Interviewer: The most distinctive residue of this site is an aspartate near the end of the target, in a strand, and the binder reaches it from two of its loops. The target is UPF0225 protein KFF03_14925 from Bacterioplanoides sp. SCSIO 12839, and the binder is a nanobody. Both are numbered sequentially along the chains shown.

Target sequence: MNPHDSSSCPCCSGAGYADCCLPFHRGKAAPSPEALMRSRYSAFALELADYLKQTWHPQTRPQDLTLEPNTQWLKLDVLNSTTTGEQGTVSFVATFKEKSEYLQLSETSDFVFDDGVWYYLDGNAQFETFKPGRNDPCLCGSGKKFKKCCG

Starting nanobody: QVQLQESGGGLVQAGGSLRLSCAASGTLSSVRSMGWYRQAPGKERELVASIENRLMLNYADSVKGRFTISRDNAKNTVYLQMNSLKPEDTAVYYCAVEKKREGEPGGFDAYWGQGTQVTVSS

Computed backbone of the complex, before any changes:
Amino acid sequence: MNPHDSSSCPCCSGAGYADCCLPFHRGKAAPSPEALMRSRYSAFALELADYLKQTWHPQTRPQDLTLEPNTQWLKLDVLNSTTTGEQGTVSFVATFKEKSEYLQLSETSDFVFDDGVWYYLDGNAQFETFKPGRNDPCLCGSGKKFKKCCG
Amino acid sequence: QVQLQESGGGLVQAGGSLRLSCAASGTLSSVRSMGWYRQAPGKERELVASIENRLMLNYADSVKGRFTISRDNAKNTVYLQMNSLKPEDTAVYYCAVEKKREGEPGGFDAYWGQGTQVTVSS
């Protein structure tokens, strides 16, 4: 499941995938908590479960991990990122569709720099469901009406 | 502050199926993991299946392909569908919730149900 190199990066950075998250998915170490967080969001969107496991710190990593099928990721908004020594945080809101429901995930994630690389540690995920109006702007930020885009 | 109530256990013949339910109540913000553990007599409690960050499934090797974890978010309930049951699956099954402890990277609080007995006869 490899998008075209010219495809927009799922992480909503504004860059193409090839110039944004793809190098990290191919083995380049992420240089910051935000870069890692964006690459993990793209991995969720592209169903790259091995990447998510490899970038999860062993202290908190689940034993075996399978992604939920049929999750459609629509938008990522990174709100804040901090780095203090070998610890970091990233706050974000992600919008996604699960079956017939639309949700926003709000989280401040903790990251740790260990043995020369950044790892995801954990986060305080909170989820809210909602129903967009058919004529509202689309959740993905395309500028189209919801019913003509992600509806 | 989190209360968990399991149901659905019982006695079943090998090859049969059971479905466990766990209803959660109380303060459910910042839940990072919800799922099932089991403990057979004389053994340590072990993971069976969990839903991580609502987005990922985690299964023990011994149950993969036979058990399915699922959730109903409106009811704050998690289910464990157990198919092709074996006598080795006999245990007390516990529902568990882990909440991230704010301000403490890697810190969490675990909440456990009272357990429900599953017995699989040969």
């Amino acid at each position: 499941m490899n998008p075209h190199d010219s495809s927009s990066c799922p992480c909503c950075s504004g860059a193409g995938y090839a110039d944004c998250c793809l190098p990290f998915h191919r083995g380049k170490a992420a240089p910051s908590p935000e870069a890692l967080m964006r690459s993990r969001y793209s991995a969720f969107a592209l169903e790259l479960a091995d990447y998510l496991k490899q970038t999860w710190h062993p202290q908190t990593r689940p034993q075996d991990l399978t992604l939920e099928p049929n999750t459609q990721w629509l938008k990522l908004d990174v709100l804040n990122s901090t780095t203090t020594g070998e610890q970091g945080t990233v706050s974000f809101v992600a919008t996604f569709k699960e079956k017939s429901e639309y949700l926003q995930l709000s989280e401040t994630s903790d990251f740790v720099f260990d043995d020369g690389v950044w790892y995801y540690l954990d986060g305080n995920a909170q989820f809210e469901t909602f129903k967009p109006g058919r004529n509202d702007p689309c959740l993905c930020g395309s500028g189209k009406k919801f019913k003509k885009c992600c509806g | 502050q989190v209360q968990l109530q399991e149901s659905g256990g019982g006695l079943v013949q090998a090859g049969g199926s059971l479905r466990l339910s766990c209803a959660a109540s109380g303060t459910l913000s910042s839940v990072r993991s919800m799922g099932w553990y089991r403990q057979a007599p004389g053994k340590e409690r072990e993971l069976v299946a969990s839903i991580e960050n609502r987005l990922m499934l985690n299964y023990a090797d011994s149950v993969k392909g036979r058990f399915t974890i699922s959730r109903d978010n409106a009811k704050n309930t998690v289910y464990l569908q157990m198919n092709s049951l074996k006598p080795e699956d006999t245990a007390v099954y516990y529902c568990a919730v882990e909440k991230k402890r704010e301000g403490e990277p890697g810190g969490f609080d675990a909440y456990w149900g009272q357990g429900t007995q599953v017995t699989v006869s040969s």

Which residue is it, and what surrounds it?

Designer: It is the target's Asp122. In the starting design, the binder's Arg32 (CDR1) and Lys100 (CDR3) form salt bridges with it, and Gly106 (CDR3) gives it a backbone hydrogen bond. Lys100 also pairs with the target's Asp110. CDR2 covers the rest: Arg54 pairs with Glu98, while Leu55 and Met56 sit among aromatic residues, including Phe44. Everything here is computed, not measured: a model predicts the structures and judges from them how binding changes.

Interviewer: The first step pairs R54G in CDR2 with K100R in CDR3. What happens?

Designer: The pair is predicted to weaken binding sharply, so the starting design remains the incumbent. Arg54 had a salt bridge with the target's Glu98 and packed on Phe127; Gly54 only grazes Phe127. Arg100 keeps both of Lys100's salt bridges, though not its packing on Asn124. The loss at 54 probably matters, since glycine has no charge to offer Glu98, but the two substitutions aren't separated.

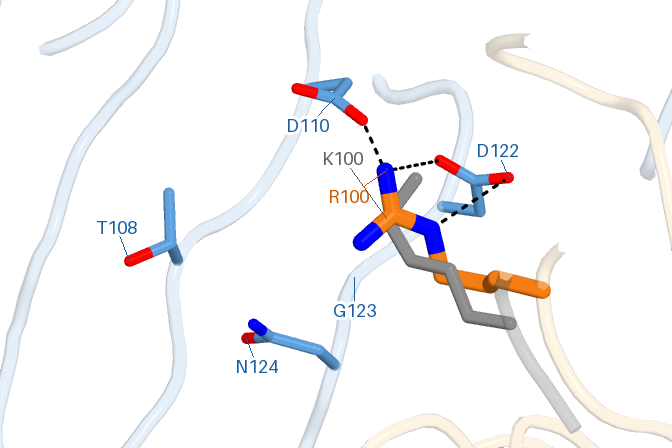
K100R near the target's Asp110, Asp122 and Asn124, with the old side chain gray, the new one orange and the target's residues blue. Dashes in these pictures mark polar contacts in a single prediction; the text follows the consensus of the predictions, so the two can differ.

Interviewer: Next come R54W and L55W, side by side in CDR2, with G106K in CDR3.

Designer: This is a much poorer predicted binder, and the incumbent stays. Trp54 still packs on the target's Phe127 but loses the salt bridge with Glu98. Trp55 keeps Leu55's contacts and adds Leu105 and Phe127. Lys106 has no lasting contact, whereas Gly106 had bonded to Asp122. The whole pose moves, and Arg32 loses its salt bridge with Asp122. Added aromatic surface seemingly doesn't make up for the lost polar contacts.

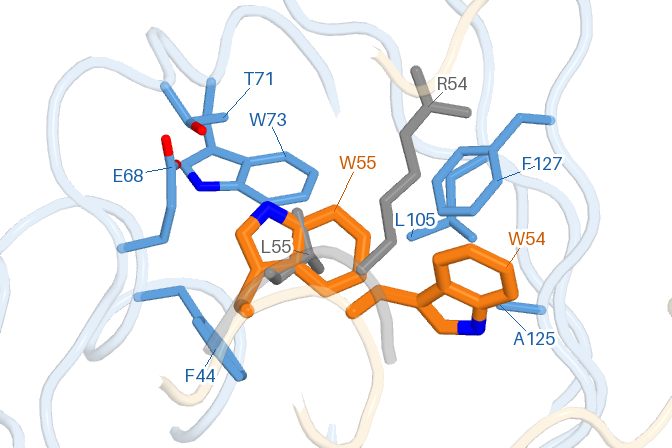
R54W and L55W beside the target's Phe44, Trp73, Leu105 and Phe127.

Interviewer: Then R54P, together with S30N in CDR1?

Designer: Predicted to be harmful, though less severely. Pro54 packs on the target's Phe44 and gives up both Glu98 and Phe127. Asn30 gains a hydrogen bond to Asn124, where Ser30 had only light contact. Proline is uncharged, so it can't replace arginine's pairing with Glu98, which may be the main cost. The incumbent is unchanged.

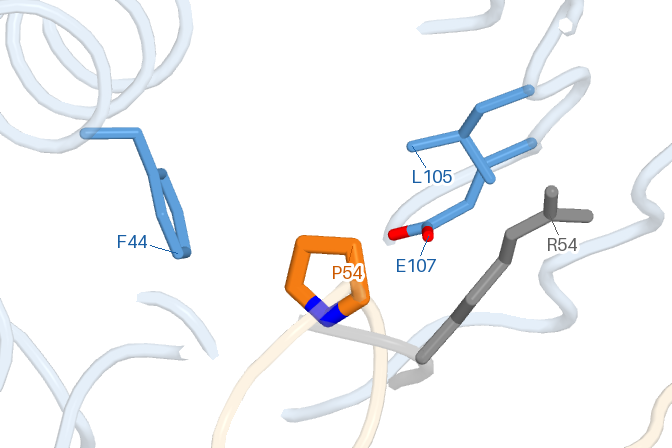
R54P near the target's Phe44, Leu105 and Glu107, with the old binder laid onto the new pose.

Interviewer: The following step changes three CDR2 residues: E52N, N58L and Y59K. Glu52 packs on the target's Pro62, and Asn58 lies against Pro62 and Asp64.

Designer: Binding is predicted to weaken greatly, and nothing carries forward. The model finds no placement it trusts, so the new contacts can't be read. One likely problem is that Asn58's side chain hydrogen-bonds to the backbone of Asp64, and leucine, being nonpolar, can't. The shares of the other two are unknown.

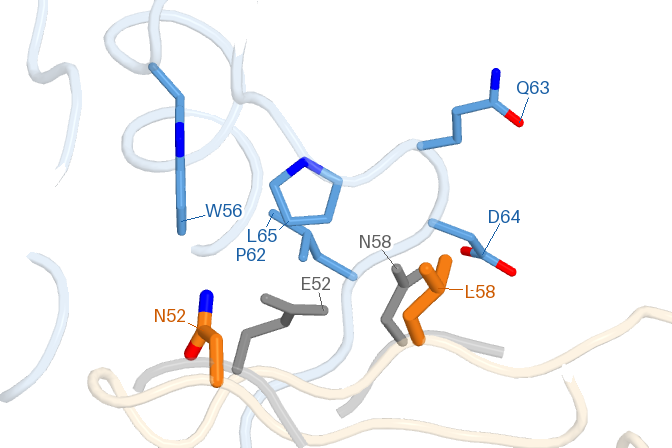
E52N and N58L near the target's Trp56, Pro62, Gln63 and Asp64.

Interviewer: What about L57V in CDR2 with K100L and G106Y in CDR3?

Designer: Also predicted to be very harmful, so the incumbent holds. Again there is no reliable pose. Before the step, Lys100 paired with the target's Asp110 and Asp122, Gly106 bonded to Asp122, and Leu57 packed on Glu68. An uncharged leucine at 100 can't form salt bridges, a plausible part of the loss.

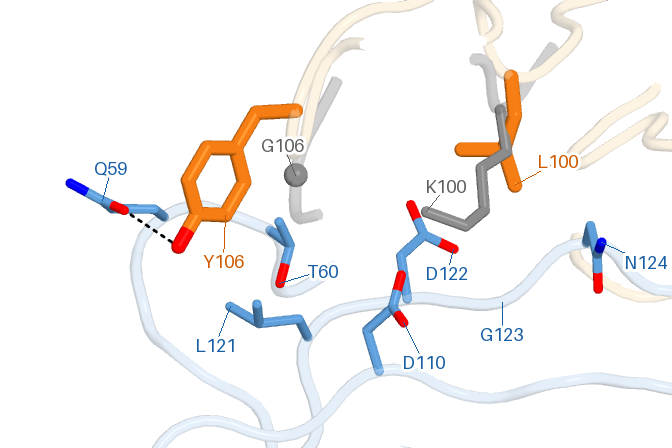
K100L and G106Y near the target's Asp110, Asp122 and Asn124.

Interviewer: S30N returns, now with P105L in CDR3.

Designer: It's a poorer predicted binder, and the incumbent stands. Leu105 reaches more of the target than Pro105 did, packing on Gln87 and Leu121 as well as Asp110, and Asn30 packs on Asn124. But Gly106 loses its backbone hydrogen bond to Asp122. That may outweigh the extra packing, though the step can't prove it.

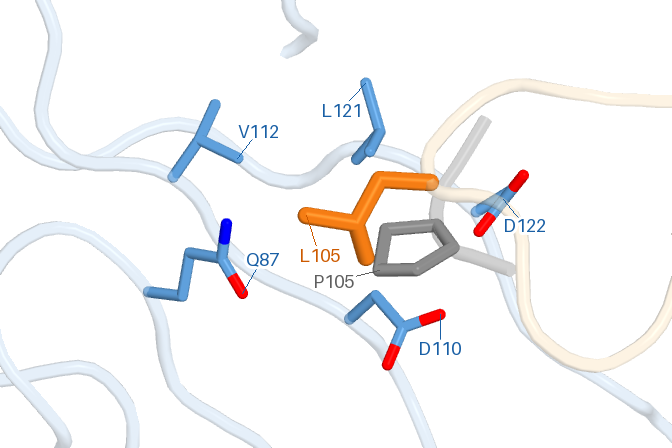
P105L near the target's Gln87, Asp110 and Leu121.

Interviewer: Now two neighbouring glycines in CDR3 change: G106L and G107R.

Designer: Predicted binding drops a long way, with no dependable pose to inspect, and both glycines stay. Gly106 had its backbone bond to the target's Asp122; Gly107 was only near that residue. Both new side chains are much bulkier than glycine, which may crowd this spot.

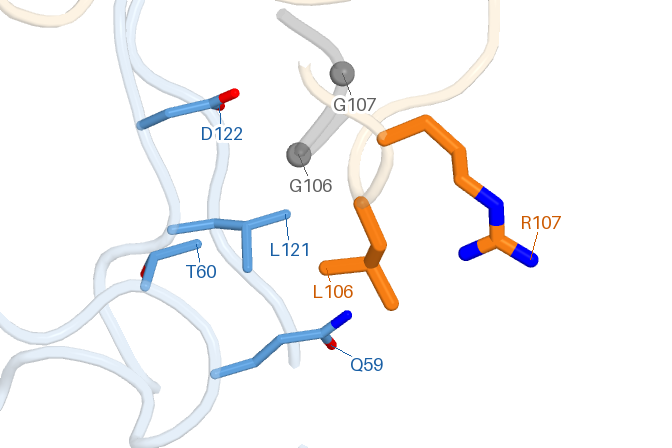
G106L and G107R near the target's Gln59, Thr60 and Asp122.

Interviewer: And V31I in CDR1, N58S in CDR2 and G106I in CDR3?

Designer: Far poorer by prediction, so the incumbent survives. The pose is again uncertain. Val31 had only a slight contact with the target's Ala125, while Asn58 and Gly106 both held hydrogen bonds. Serine is shorter than asparagine and isoleucine much larger than glycine, so either change could hurt.

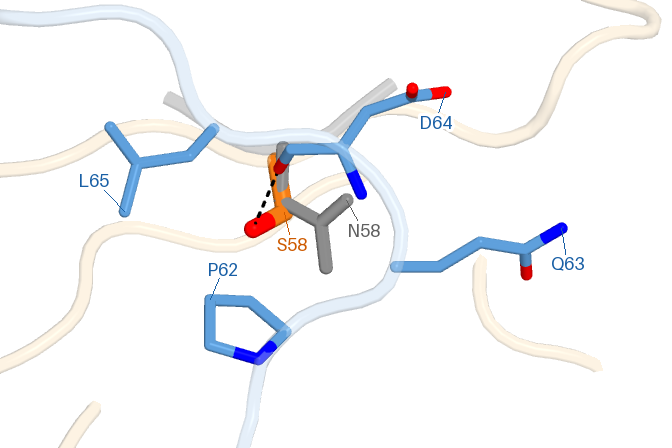
N58S near the target's Pro62, Gln63 and Asp64.

Interviewer: Next, P105N with G107R?

Designer: The pair is predicted to be strongly harmful and is dropped. Pro105 had packed on the target's Asp110, and Gly107 had scarcely met Asp122. Those modest contacts don't explain so large a loss, and no trusted new pose fills the gap.

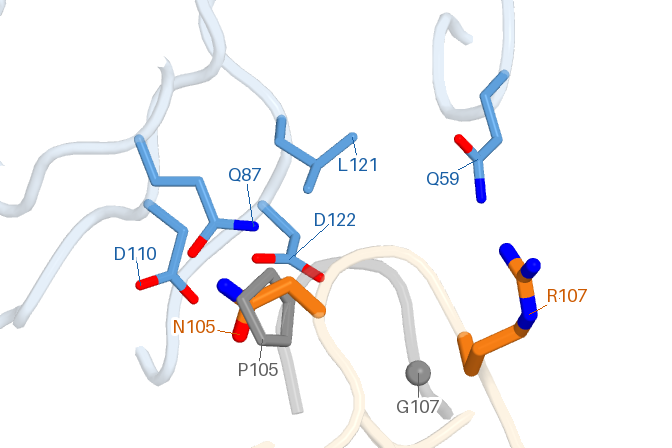
P105N and G107R near the target's Asp110, Leu121 and Asp122.

Interviewer: Back to CDR2, with E52W and L57S.

Designer: This one is predicted to strengthen binding, and it becomes the incumbent with both substitutions. Trp52 packs on the target's Trp56 as well as Pro62, where Glu52 had only Pro62. Ser57 keeps the backbone-to-backbone hydrogen bond with Thr66 but loses Leu57's packing on Glu68. Arg32's salt bridge with Asp122 also goes. A large aromatic side chain suits the surface of Trp56 and Pro62, so Trp52 is the likelier source of the gain.

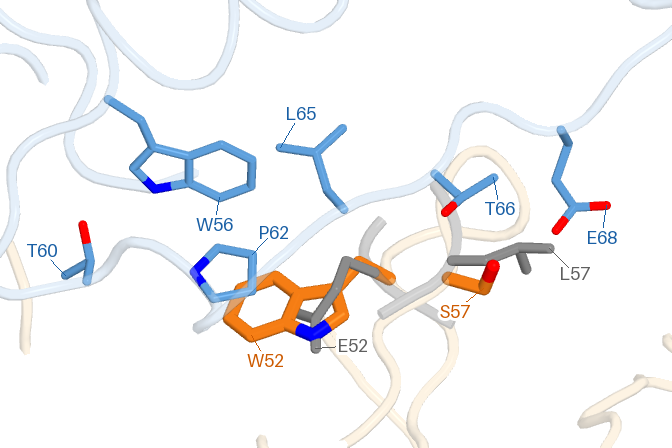
E52W and L57S near the target's Trp56, Pro62, Thr66 and Glu68.

Interviewer: On that new background, S30T in CDR1 and G106P in CDR3?

Designer: A far poorer predicted binder, so the incumbent keeps Ser30 and Gly106. Neither new residue holds a steady contact, and the backbone bond from position 106 to the target's Asp122 is gone. Nearby, Lys100 stops packing on Asp122 and Gly123, and Pro105 leaves Asp110. Proline is bulkier and more rigid than glycine, which may disturb this part of CDR3.

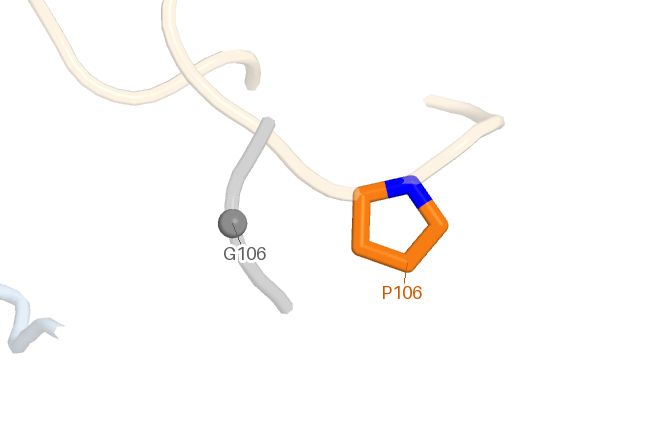
G106P with the old binder laid onto the new pose; no target residue lies close enough to be drawn.

Interviewer: Then S57L, which restores the original leucine, with N58D and G107K.

Designer: Predicted to be helpful, and all three carry forward. Leu57 packs on the target's Glu68 again and keeps its bond with Thr66. Asp58 packs on Pro62, Gln63 and Asp64, and its side chain hydrogen-bonds to the backbones of Gln63 and Asp64; Asn58 had reached only Asp64's. Lys107 still has little contact. Elsewhere, Arg32 bonds to Thr60's backbone and Gly106 to Gln59. The added polar contacts plausibly help, but credit can't be divided.

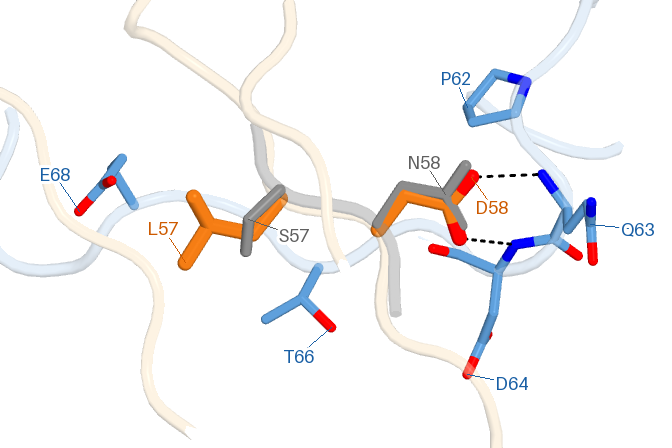
S57L and N58D near the target's Gln63, Asp64, Thr66 and Glu68.

Interviewer: What do W52E, R54P and P105L do to that design?

Designer: They are predicted to weaken binding severely, so the incumbent is kept. Glu52 packs on the target's Pro62 and Leu65 but loses Trp56 and Arg61. Pro54 swaps Glu98 and Phe127 for Phe44, while Leu105 adds Gln87 and Leu121. The pose shifts, and Asp58 loses its contacts with Pro62 and Gln63. Giving up both the aromatic ring at 52 and the positive charge at 54 is a reasonable, unproven explanation.

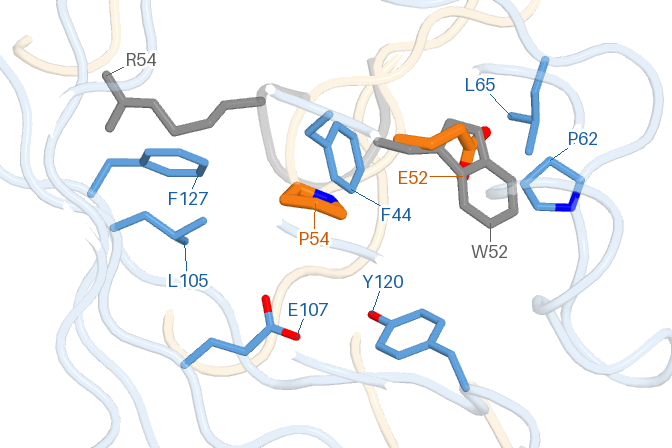
W52E and R54P near the target's Phe44, Pro62, Leu65 and Phe127, with the old binder laid onto the new pose.

Interviewer: And R32T, L57F and P105D, one in each CDR?

Designer: Much poorer again by prediction; none is kept. Thr32 loses the hydrogen bond to Thr60's backbone. Phe57 keeps the bond with Thr66 and packs more widely, on Thr66, Leu67 and Glu68. Asp105 sits close to the target's Asp110 and Asp122, and like charges repel, so it is a likely contributor.

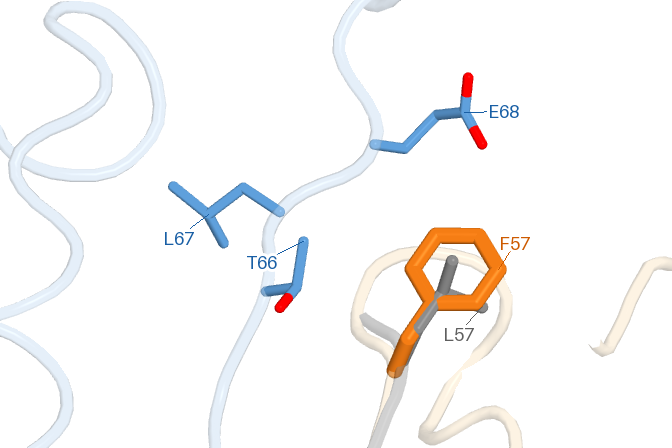
L57F near the target's Thr66, Leu67 and Glu68.

Interviewer: Now W52V and L55I, both in CDR2.

Designer: Predicted to be harmful, and the incumbent remains. Val52 still touches the target's Trp56 and Pro62 but not Arg61. Ile55 gains Phe44 and loses Phe127, and Asn53 drops its packing on Ala125 and Phe127. The binder's Arg71 does gain a salt bridge with Glu98. Valine is smaller than tryptophan and not aromatic, which may account for part of the loss.

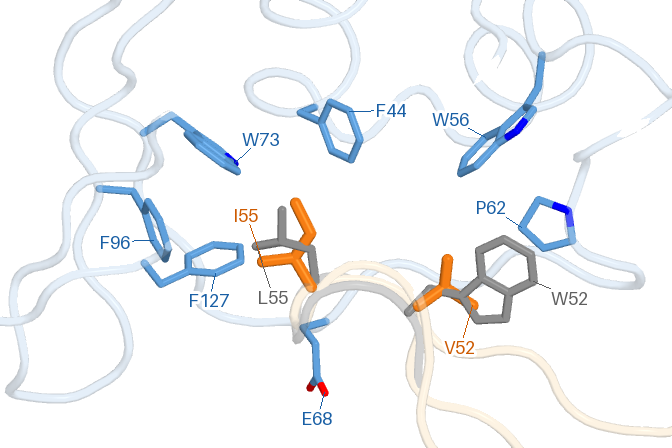
W52V and L55I near the target's Trp56, Pro62, Trp73 and Phe127.

Interviewer: Where does that leave the design?

Designer: The best is the incumbent from the S57L, N58D and G107K step. It differs from the start by E52W, N58D and G107K, and is predicted to bind far better.

Final nanobody: QVQLQESGGGLVQAGGSLRLSCAASGTLSSVRSMGWYRQAPGKERELVASIWNRLMLDYADSVKGRFTISRDNAKNTVYLQMNSLKPEDTAVYYCAVEKKREGEPGKFDAYWGQGTQVTVSS

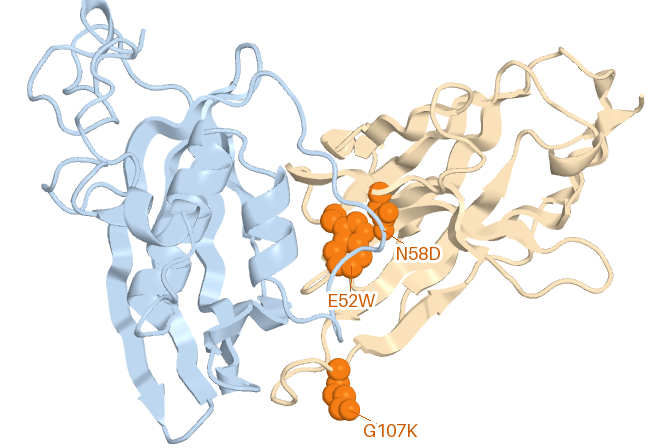
The whole final complex, target pale blue and binder pale orange, with the side chains that differ from the start as orange spheres.

Interviewer: So what does this target want from a binder?

Designer: The predictions favor a CDR2 that does most of the work. Position 52 wants a broad aromatic such as Trp, against the target's Trp56 and Pro62. Position 54 wants Arg, for Glu98 and Phe127; Gly, Trp and Pro all appear in losing steps. Leu55 fits the greasy patch around Trp73 and Phe96 better than Trp or Ile appears to. Position 58 wants a polar side chain that reaches the loop at Gln63 and Asp64: Asp looks best, while Ser and Leu sit in losing combinations. Position 57 is less clear, since Ser and Leu each appear in a winning step.

In CDR3, a positive charge at 100 suits Asp110 and Asp122, with Lys the safer choice because Arg was tried only alongside R54G. Gly106 is best left alone: all five replacements come in losing steps. Pro105 also looks worth keeping, and an acid there is especially doubtful beside two aspartates. At 107, Lys is accepted, while Arg appears only in losing pairs. Most of these substitutions were tried together, so these are leanings, not proofs.